User: How can a minibinder grip a site where acidic and polar groups sit right beside methionine and tyrosine side chains? The target is a glutaredoxin domain-containing protein from Coprobacillaceae.

Target sequence: MKKWIVCLLSLLLITGCTQKKVALPKPVTIEFYSVKTCSECIAFKKNAIPYLKKRYKDITIKMYDMDDTKTTDHYNQAINSLKDFDDEYYGLGPFIYVKGYFALLGYETDDEEILAKDIERVTNGKKPTQDFNNRRFTVK

Starting binder, 86 residues: DRYFRFALMKLLGKYDKMVQEGVDPGSPEFQELVEAIIRLLRFMAEREILSTDDIRYFAERYRGTPIGEALEELLRERERREAAAA

A model of the two together, with the target as the first chain:
């Protein structure tokens, strides 16, 4: 019983402290590439975008529609910056590019928490975690 | 239509990468890519998969290249058709 009390108190204190926005060492731009009918894309917009904006004050999220011709140059520039991006994944969405650091292919529930962790790591000069496995592609 | 649009985007991305890496414009691989892009652009323009605004956007983006020259020709052709239809 004492173990549970200590854990509960610690969690409450941590939760109380997490309401403030986190200051990133550098401003971060996320380029989000999607199509309108993609369910994972819709879920990312509903869940991940509000989570990231609430958490960080120095984050910009740019949204690009893959059906818009003007997206072409931005998407190709992102793809061509990646180390090991497989041609077979070209055009698949959602494609979430943390500009200058890495891209994530696809969105699953709670990915935004891993994404936040990896953004904080890479902006502090650390390698991202392995938690995304083969869904993440690093910049060259 | 999306299939062809994404195919075009992919080929243009390969072209951009070859240019950035300094690939010889006279090499067979470069010329084959340019020819493939132009063929796809003509097909997409004929099928009206590319709007007039799309053709104009890409013509501007690739101005001064064989791709841009093909797009300028396609744009003039589209504008003539639109004028005749009015």
């Amino acid at each position: 019983m004492k173990k549970w009390i200590v854990c509960l108190l610690s969690l409450l204190l941590i939760t109380g402290c997490t309401q403030k926005k986190v200051a990133l060492p550098k401003p971060v731009t996320i380029e989000f590439y999607s199509v309108k009918t993609c369910s994972e894309c819709i879920a990312f917009k509903k869940n991940a975008i509000p989570y990231l904006k609430k958490r960080y004050k120095d984050i910009t999220i740019k949204m690009y529609d893959m059906d818009d011709t003007k997206t072409t140059d931005h998407y190709n520039q992102a793809i061509n910056s990646l180390k090991d991006f497989d041609d077979e994944y070209y055009g698949l969405g959602p494609f979430i590019y943390v500009k200058g650091y890495f891209a994530l292919l696809g969105y699953e529930t709670d990915d935004e928490e891993i994404l936040a962790k990896d953004i904080e790591r890479v902006t502090n000069g650390k390698k991202p975690t392995q938690d995304f496995n083969n869904r993440r592609f690093t910049v060259k | 239509d999306r299939y062809f649009r994404f195919a075009l985007m992919k080929l243009l991305g390969k072209y951009d990468k070859m240019v950035q890496e300094g690939v010889d414009p006279g090499s067979p691989e470069f010329q084959e890519l340019v020819e493939a892009i132009i063929r796809l652009l003509r097909f997409m323009a004929e099928r009206e998969i590319l709007s007039t605004d799309d053709i104009r956007y890409f013509a501007e983006r690739y101005r001064g290249t064989p791709i841009g020259e093909a797009l300028e020709e396609l744009l003039r052709e589209r504008e003539r058709r639109e004028a005749a239809a009015a």

Reply: It must cover nonpolar surface while giving polar groups partners to replace the water they lose. This binder presents helices 1 and 3. All structures and outcomes here are computed, not measured. Each round compares swaps in the binder with the reference, the best design so far.

User: Arg5, on helix 1, lies against target Asp67 and hydrogen-bonds to Thr69. What does Arg5Val do?

Reply: It is expected to reduce affinity sharply. Valine touches target Thr69 without the hydrogen bond, and several other contacts shift. A short, nonpolar side chain probably suits this polar spot poorly.

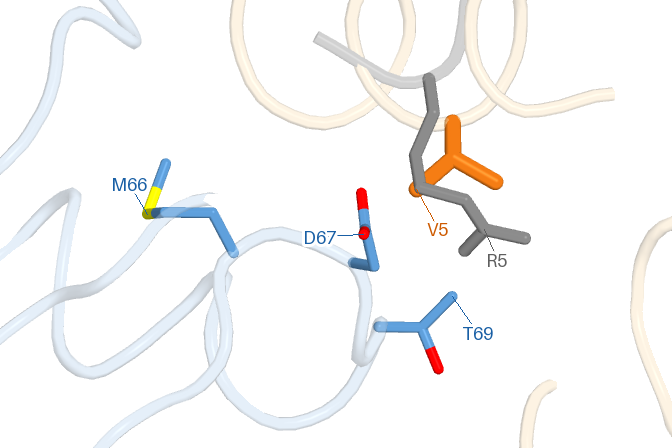
Arg5Val near target Met66, Asp67 and Thr69, with the old side chain gray, the new one orange and target residues blue. Dashes in these pictures mark polar contacts in a single prediction; some don't hold up in repeat predictions, and the text doesn't count them.

User: Arg61, on helix 3, forms a salt bridge with target Asp73. What about Arg61Ser?

Reply: A large reduction in affinity is expected. Serine only grazes target Asp73, suggesting that arginine's reach and charge matter.

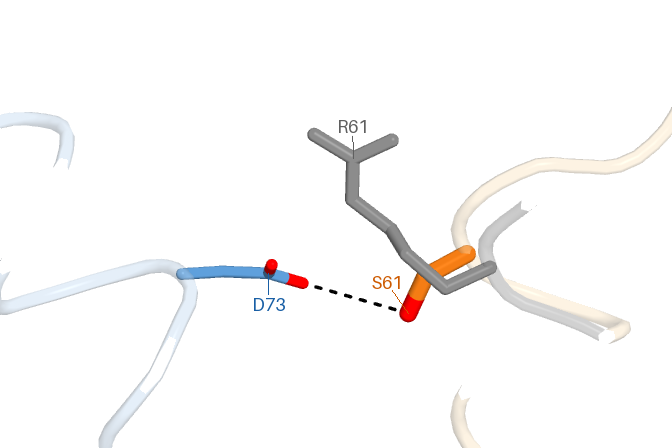
Arg61Ser beside target Asp73.

User: And Phe6Ser, Lys10Arg and Arg61Val together? On the target, Phe6 covers Met66 and Gly91, Lys10 meets Asp87 and Tyr90, and Arg61 pairs with Asp73.

Reply: They are expected to reduce affinity greatly. No reliable bound arrangement emerges. Losing both nonpolar cover and a salt bridge could explain this.

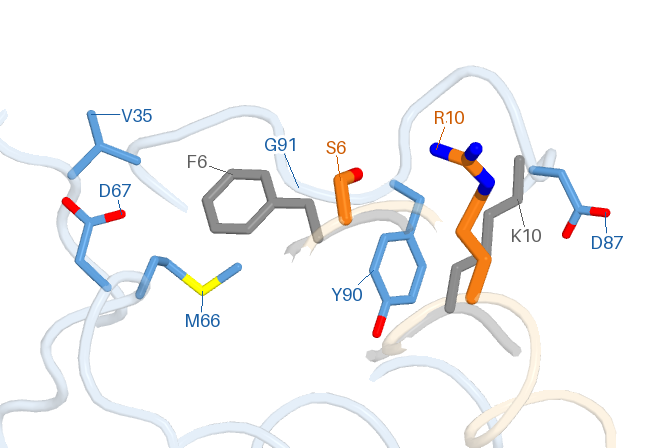
Lys10Arg and Phe6Ser with target Val35, Met66, Asp67, Asp87, Tyr90 and Gly91.

User: What of Arg5Met, Met9Gln and Asp16Leu? Arg5 bonds to target Thr69, Met9 nestles among target Met66, Thr72 and Tyr90, and Asp16 sits near the target's like-charged Asp73.

Reply: Predicted affinity falls steeply, and the binder's placement is uncertain. Any relief from repulsion may be outweighed by losing arginine's hydrogen bond and putting an amide into nonpolar surroundings.

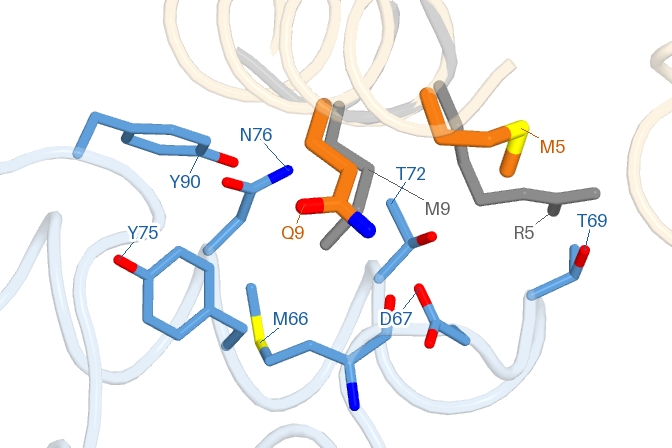
Met9Gln and Arg5Met, overlaid on the earlier pose, with target Met66, Asp67, Thr69, Thr72 and Tyr90.

User: How does Arg5Gly fare, at the position facing target Asp67 and Thr69?

Reply: It is expected to reduce affinity markedly. Glycine keeps no stable contact, and binder Phe6 loses target Gly91. As with valine, the missing polar reach is a likely cause; glycine may also loosen the helix.

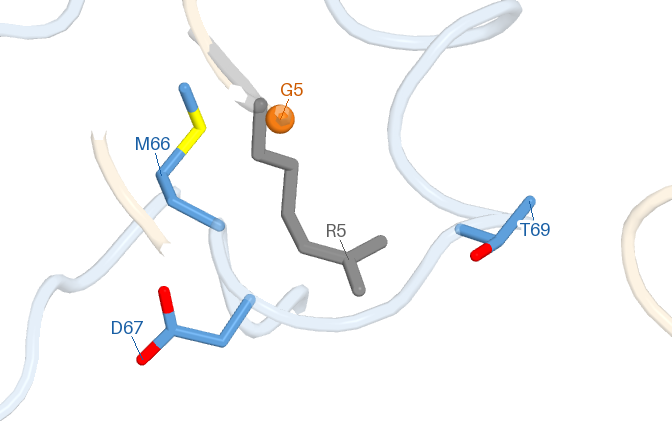
Arg5Gly with target Met66, Asp67 and Thr69.

User: Tyr57, on helix 3, rests against target Thr69 and Lys70. What happens with Tyr57Trp?

Reply: Expect a large reduction in affinity. Tryptophan keeps both partners, but neighboring binder Phe58 loses target Thr72. The bigger ring may disturb how the helix sits.

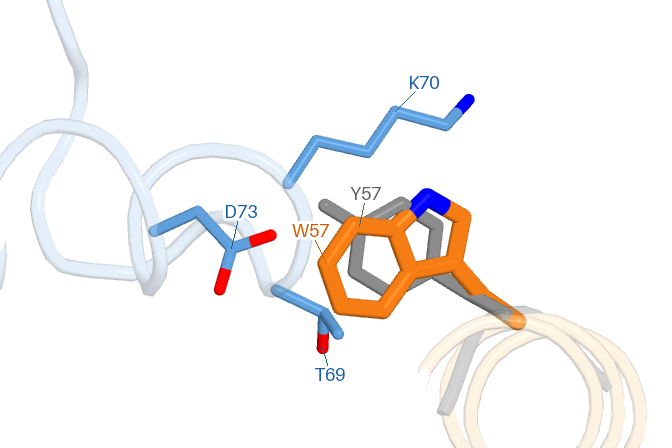
Tyr57Trp with target Thr69, Lys70 and Asp73.

User: Consider Met9Leu, Gly13His and Asp54Gly. Met9 contacts target Met66, Thr72 and Tyr90, Gly13 has a backbone hydrogen bond with target Asn80, and Asp54, on helix 3, bonds to target Thr69.

Reply: This round is expected to reduce affinity severely. It gives no dependable complex, so crowding by histidine, a poorer leucine fit and a lost hydrogen bond remain only possibilities.

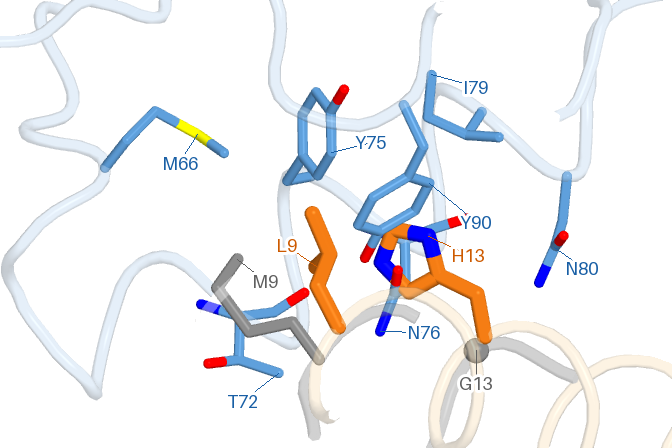
Met9Leu and Gly13His, overlaid on the earlier pose, with target Met66, Thr72, Asn76, Asn80 and Tyr90.

User: What about Lys10Ala, Asp54Ala and Phe58Asn? Lys10 meets target Asp87 and Tyr90, Asp54 bonds to target Thr69, and Phe58 covers target Thr69 and Thr72.

Reply: Much lower affinity is predicted, with no trustworthy docking. Trimming side chains on both helices probably removes too much contact, though no single swap can be blamed.

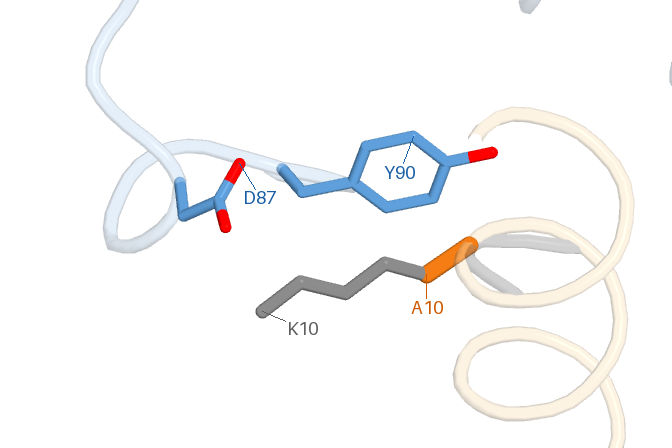
Lys10Ala, overlaid on the earlier pose, with target Asp87 and Tyr90.

User: Binder Arg80, on helix 4, has no lasting target contact. What does Arg80Ala do?

Reply: It is expected to enhance affinity, and this design becomes the reference. Alanine has no lasting contact either, so direct contacts don't explain the gain. Its preference for helices might help the fold.

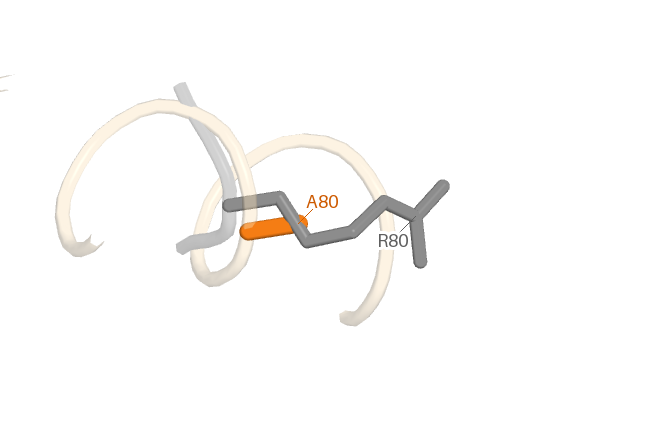
Arg80Ala, with no target residue near enough to draw.

User: On that reference, what about Arg2Glu, Arg5Lys and Tyr57Trp? Arg2 touches target Val35 and pairs with Asp67, Arg5 bonds to target Thr69 and the Asp67 backbone, and Tyr57 meets target Thr69 and Lys70.

Reply: Together they are expected to reduce affinity strongly. The binding geometry is unresolved. Glutamate may repel target Asp67, and Tyr57Trp is already unfavorable alone.

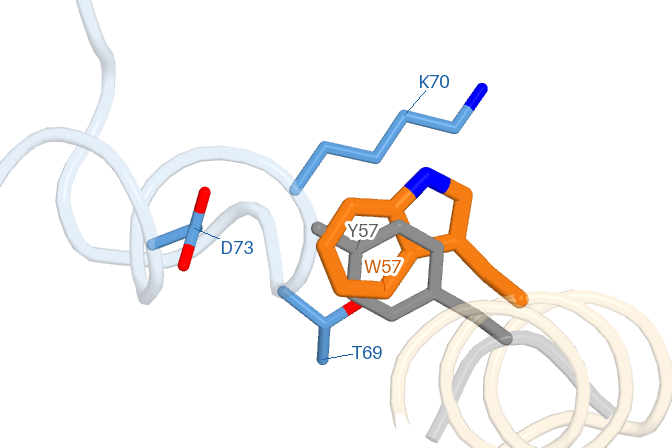
Tyr57Trp beside target Thr69, Lys70 and Asp73.

User: And Asp1Ser, Lys17Arg and Arg63Ala? Binder loop residues Asp1 and Arg63 lack stable target contacts, while Lys17, on helix 1, touches target Asn80 near target Lys140.

Reply: Expected affinity drops considerably. Arg17 adds a hydrogen bond to target Asn80, and the loop positions remain unengaged. These contacts don't account for the loss.

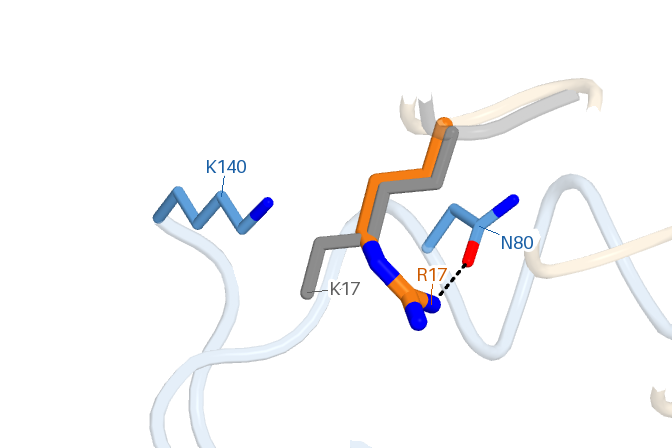
Lys17Arg with target Asn80 and Lys140.

User: What follows from Tyr3Glu, Arg5Val and Phe58Tyr? Tyr3, on helix 1, has no regular target partner, Arg5 bonds to target Asp67 and Thr69, and Phe58 covers target Thr69 and Thr72.

Reply: The combination is expected to reduce affinity sharply. Tyr58 hydrogen-bonds to target Thr72, but Glu3 and Val5 hold nothing steadily, and binder Gly13 and Lys17 lose target Asn80. Helix 1 seems less well anchored, consistent with the other Arg5 swaps.

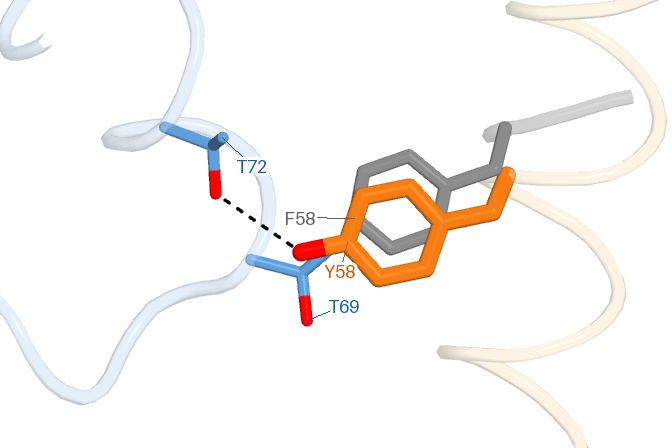
Phe58Tyr with target Thr69 and Thr72.

User: How about Asp16Val, Asp54Tyr and Phe58Ile? Asp16 lies near target Asp73, Asp54 bonds to target Thr69, and Phe58 leans on target Thr69 and Thr72.

Reply: A steep reduction in affinity is expected, and no convincing placement appears. Reshaping two side chains around target Thr69 may spoil the fit of helix 3.

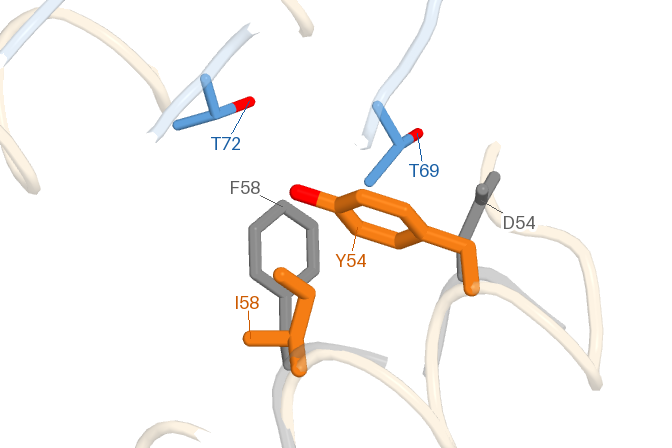
Asp54Tyr and Phe58Ile, overlaid on the earlier pose, with target Thr69 and Thr72.

User: Take Phe6Met, Met9Tyr and Arg61His. Phe6 covers target Met66 and Gly91, Met9 now contacts target Met66, Thr72, Tyr75 and Tyr90, and Arg61 pairs with target Asp73.

Reply: These are expected to reduce affinity greatly. Met6 only brushes the target, Tyr9 loses target Met66 and Tyr75, and His61 trades the salt bridge for a hydrogen bond. Looser packing and weaker charge pairing may both contribute.

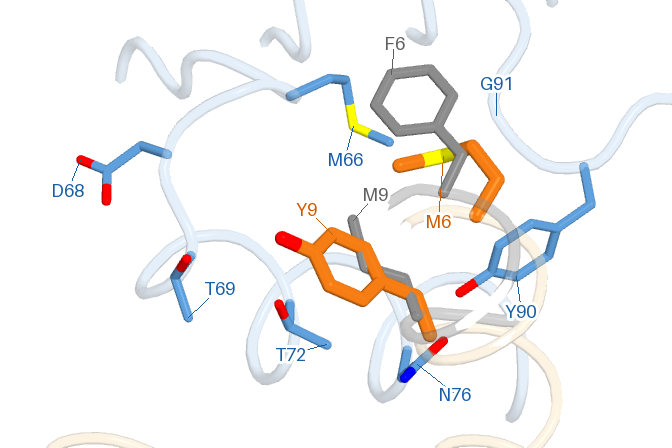
Met9Tyr and Phe6Met with target Met66, Thr72, Asn76, Tyr90 and Gly91.

User: What does Phe58Tyr do alone, where phenylalanine covers target Thr69 and Thr72?

Reply: It is expected to reduce affinity. Tyrosine keeps both contacts and adds a hydrogen bond to target Thr72. That bond may not repay the cost of stripping water from the hydroxyl in this setting.

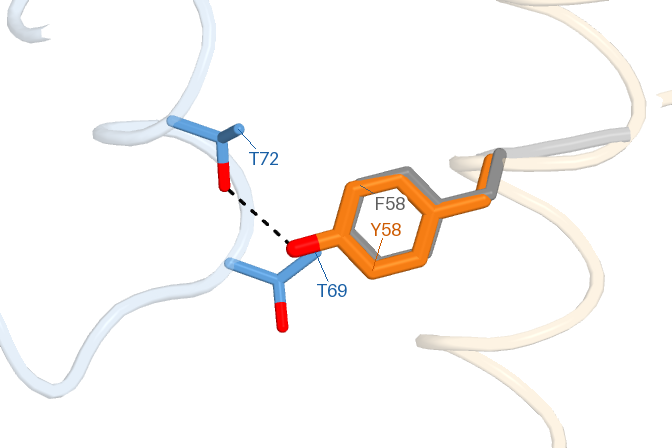
Phe58Tyr beside target Thr69 and Thr72.

User: And Phe6Val, Asp16Asn and Asp54Gly? Phe6 touches target Met66 and Gly91, Asp16 neighbors target Asp73, and Asp54 bonds to target Thr69.

Reply: Affinity is predicted to be far lower, and the bound geometry is uncertain. Valine may be too small, while glycine removes a hydrogen-bonding group and could weaken helix 3.

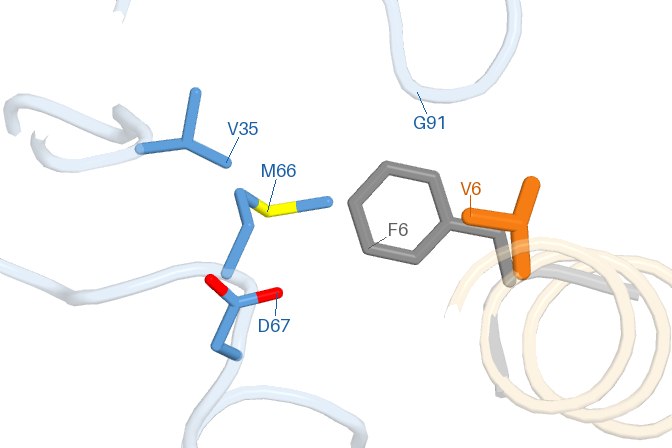
Phe6Val, overlaid on the earlier pose, with target Val35, Met66, Asp67 and Gly91.

User: What about Phe6Ile, Phe58Tyr and Ile67Val? Phe6 meets target Met66 and Gly91, Phe58 covers target Thr69 and Thr72, and binder Ile67, on helix 4, has no stable target contact.

Reply: This set is expected to enhance affinity, and all three swaps enter the reference. Ile6 rests against target Tyr90 and Gly91, Tyr58 adds its bond to target Thr72, and Val67 stays unengaged. Binder Arg5 loses its bond to the target's Asp67 backbone. Since Phe58Tyr alone is unfavorable, the gain presumably depends on one or both companions, perhaps through repacking.

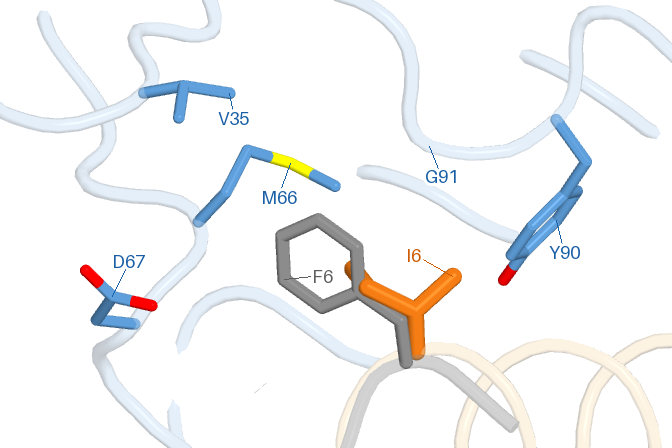
Phe6Ile with target Val35, Met66, Asp67, Tyr90 and Gly91.

User: Which design comes out best overall?

Reply: The one carrying Phe6Ile, Phe58Tyr, Ile67Val and Arg80Ala. Together these are expected to enhance affinity over the start, and the interface is confidently predicted.

Final sequence: DRYFRIALMKLLGKYDKMVQEGVDPGSPEFQELVEAIIRLLRFMAEREILSTDDIRYYAERYRGTPVGEALEELLREREAREAAAA

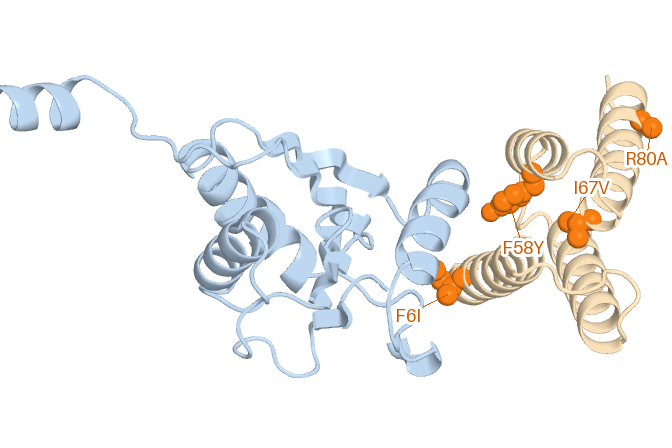
The whole final complex, with the target pale blue, the binder pale orange and side chains that differ from the start as orange spheres.

User: So what does this target want from a binder?

Reply: The predictions favor long, positive side chains around a closely fitted nonpolar center. Single swaps best support binder Arg5 at target Thr69, Arg61 at target Asp73, and tyrosine over tryptophan at binder position 57. Binder Arg2 and Lys10 add salt bridges to target Asp67 and Asp87.

In the center, the predictions favor flexible binder Met9 among target Met66, Thr72, Tyr75 and Tyr90, a sizable hydrophobic residue at binder position 6, and an aromatic ring at 58. Ile6 and Tyr58 are supported only as a set with Val67. The binder also keeps tiny Gly13 by target Asn80 and hydrogen-bonding Asp54 by target Thr69, though evidence for these, as for Arg2, Met9 and Lys10, comes from combined swaps.

The predictions argue against shortening the interface arginines, making the nonpolar center strongly polar, or assuming that an extra hydrogen bond is enough to improve a design.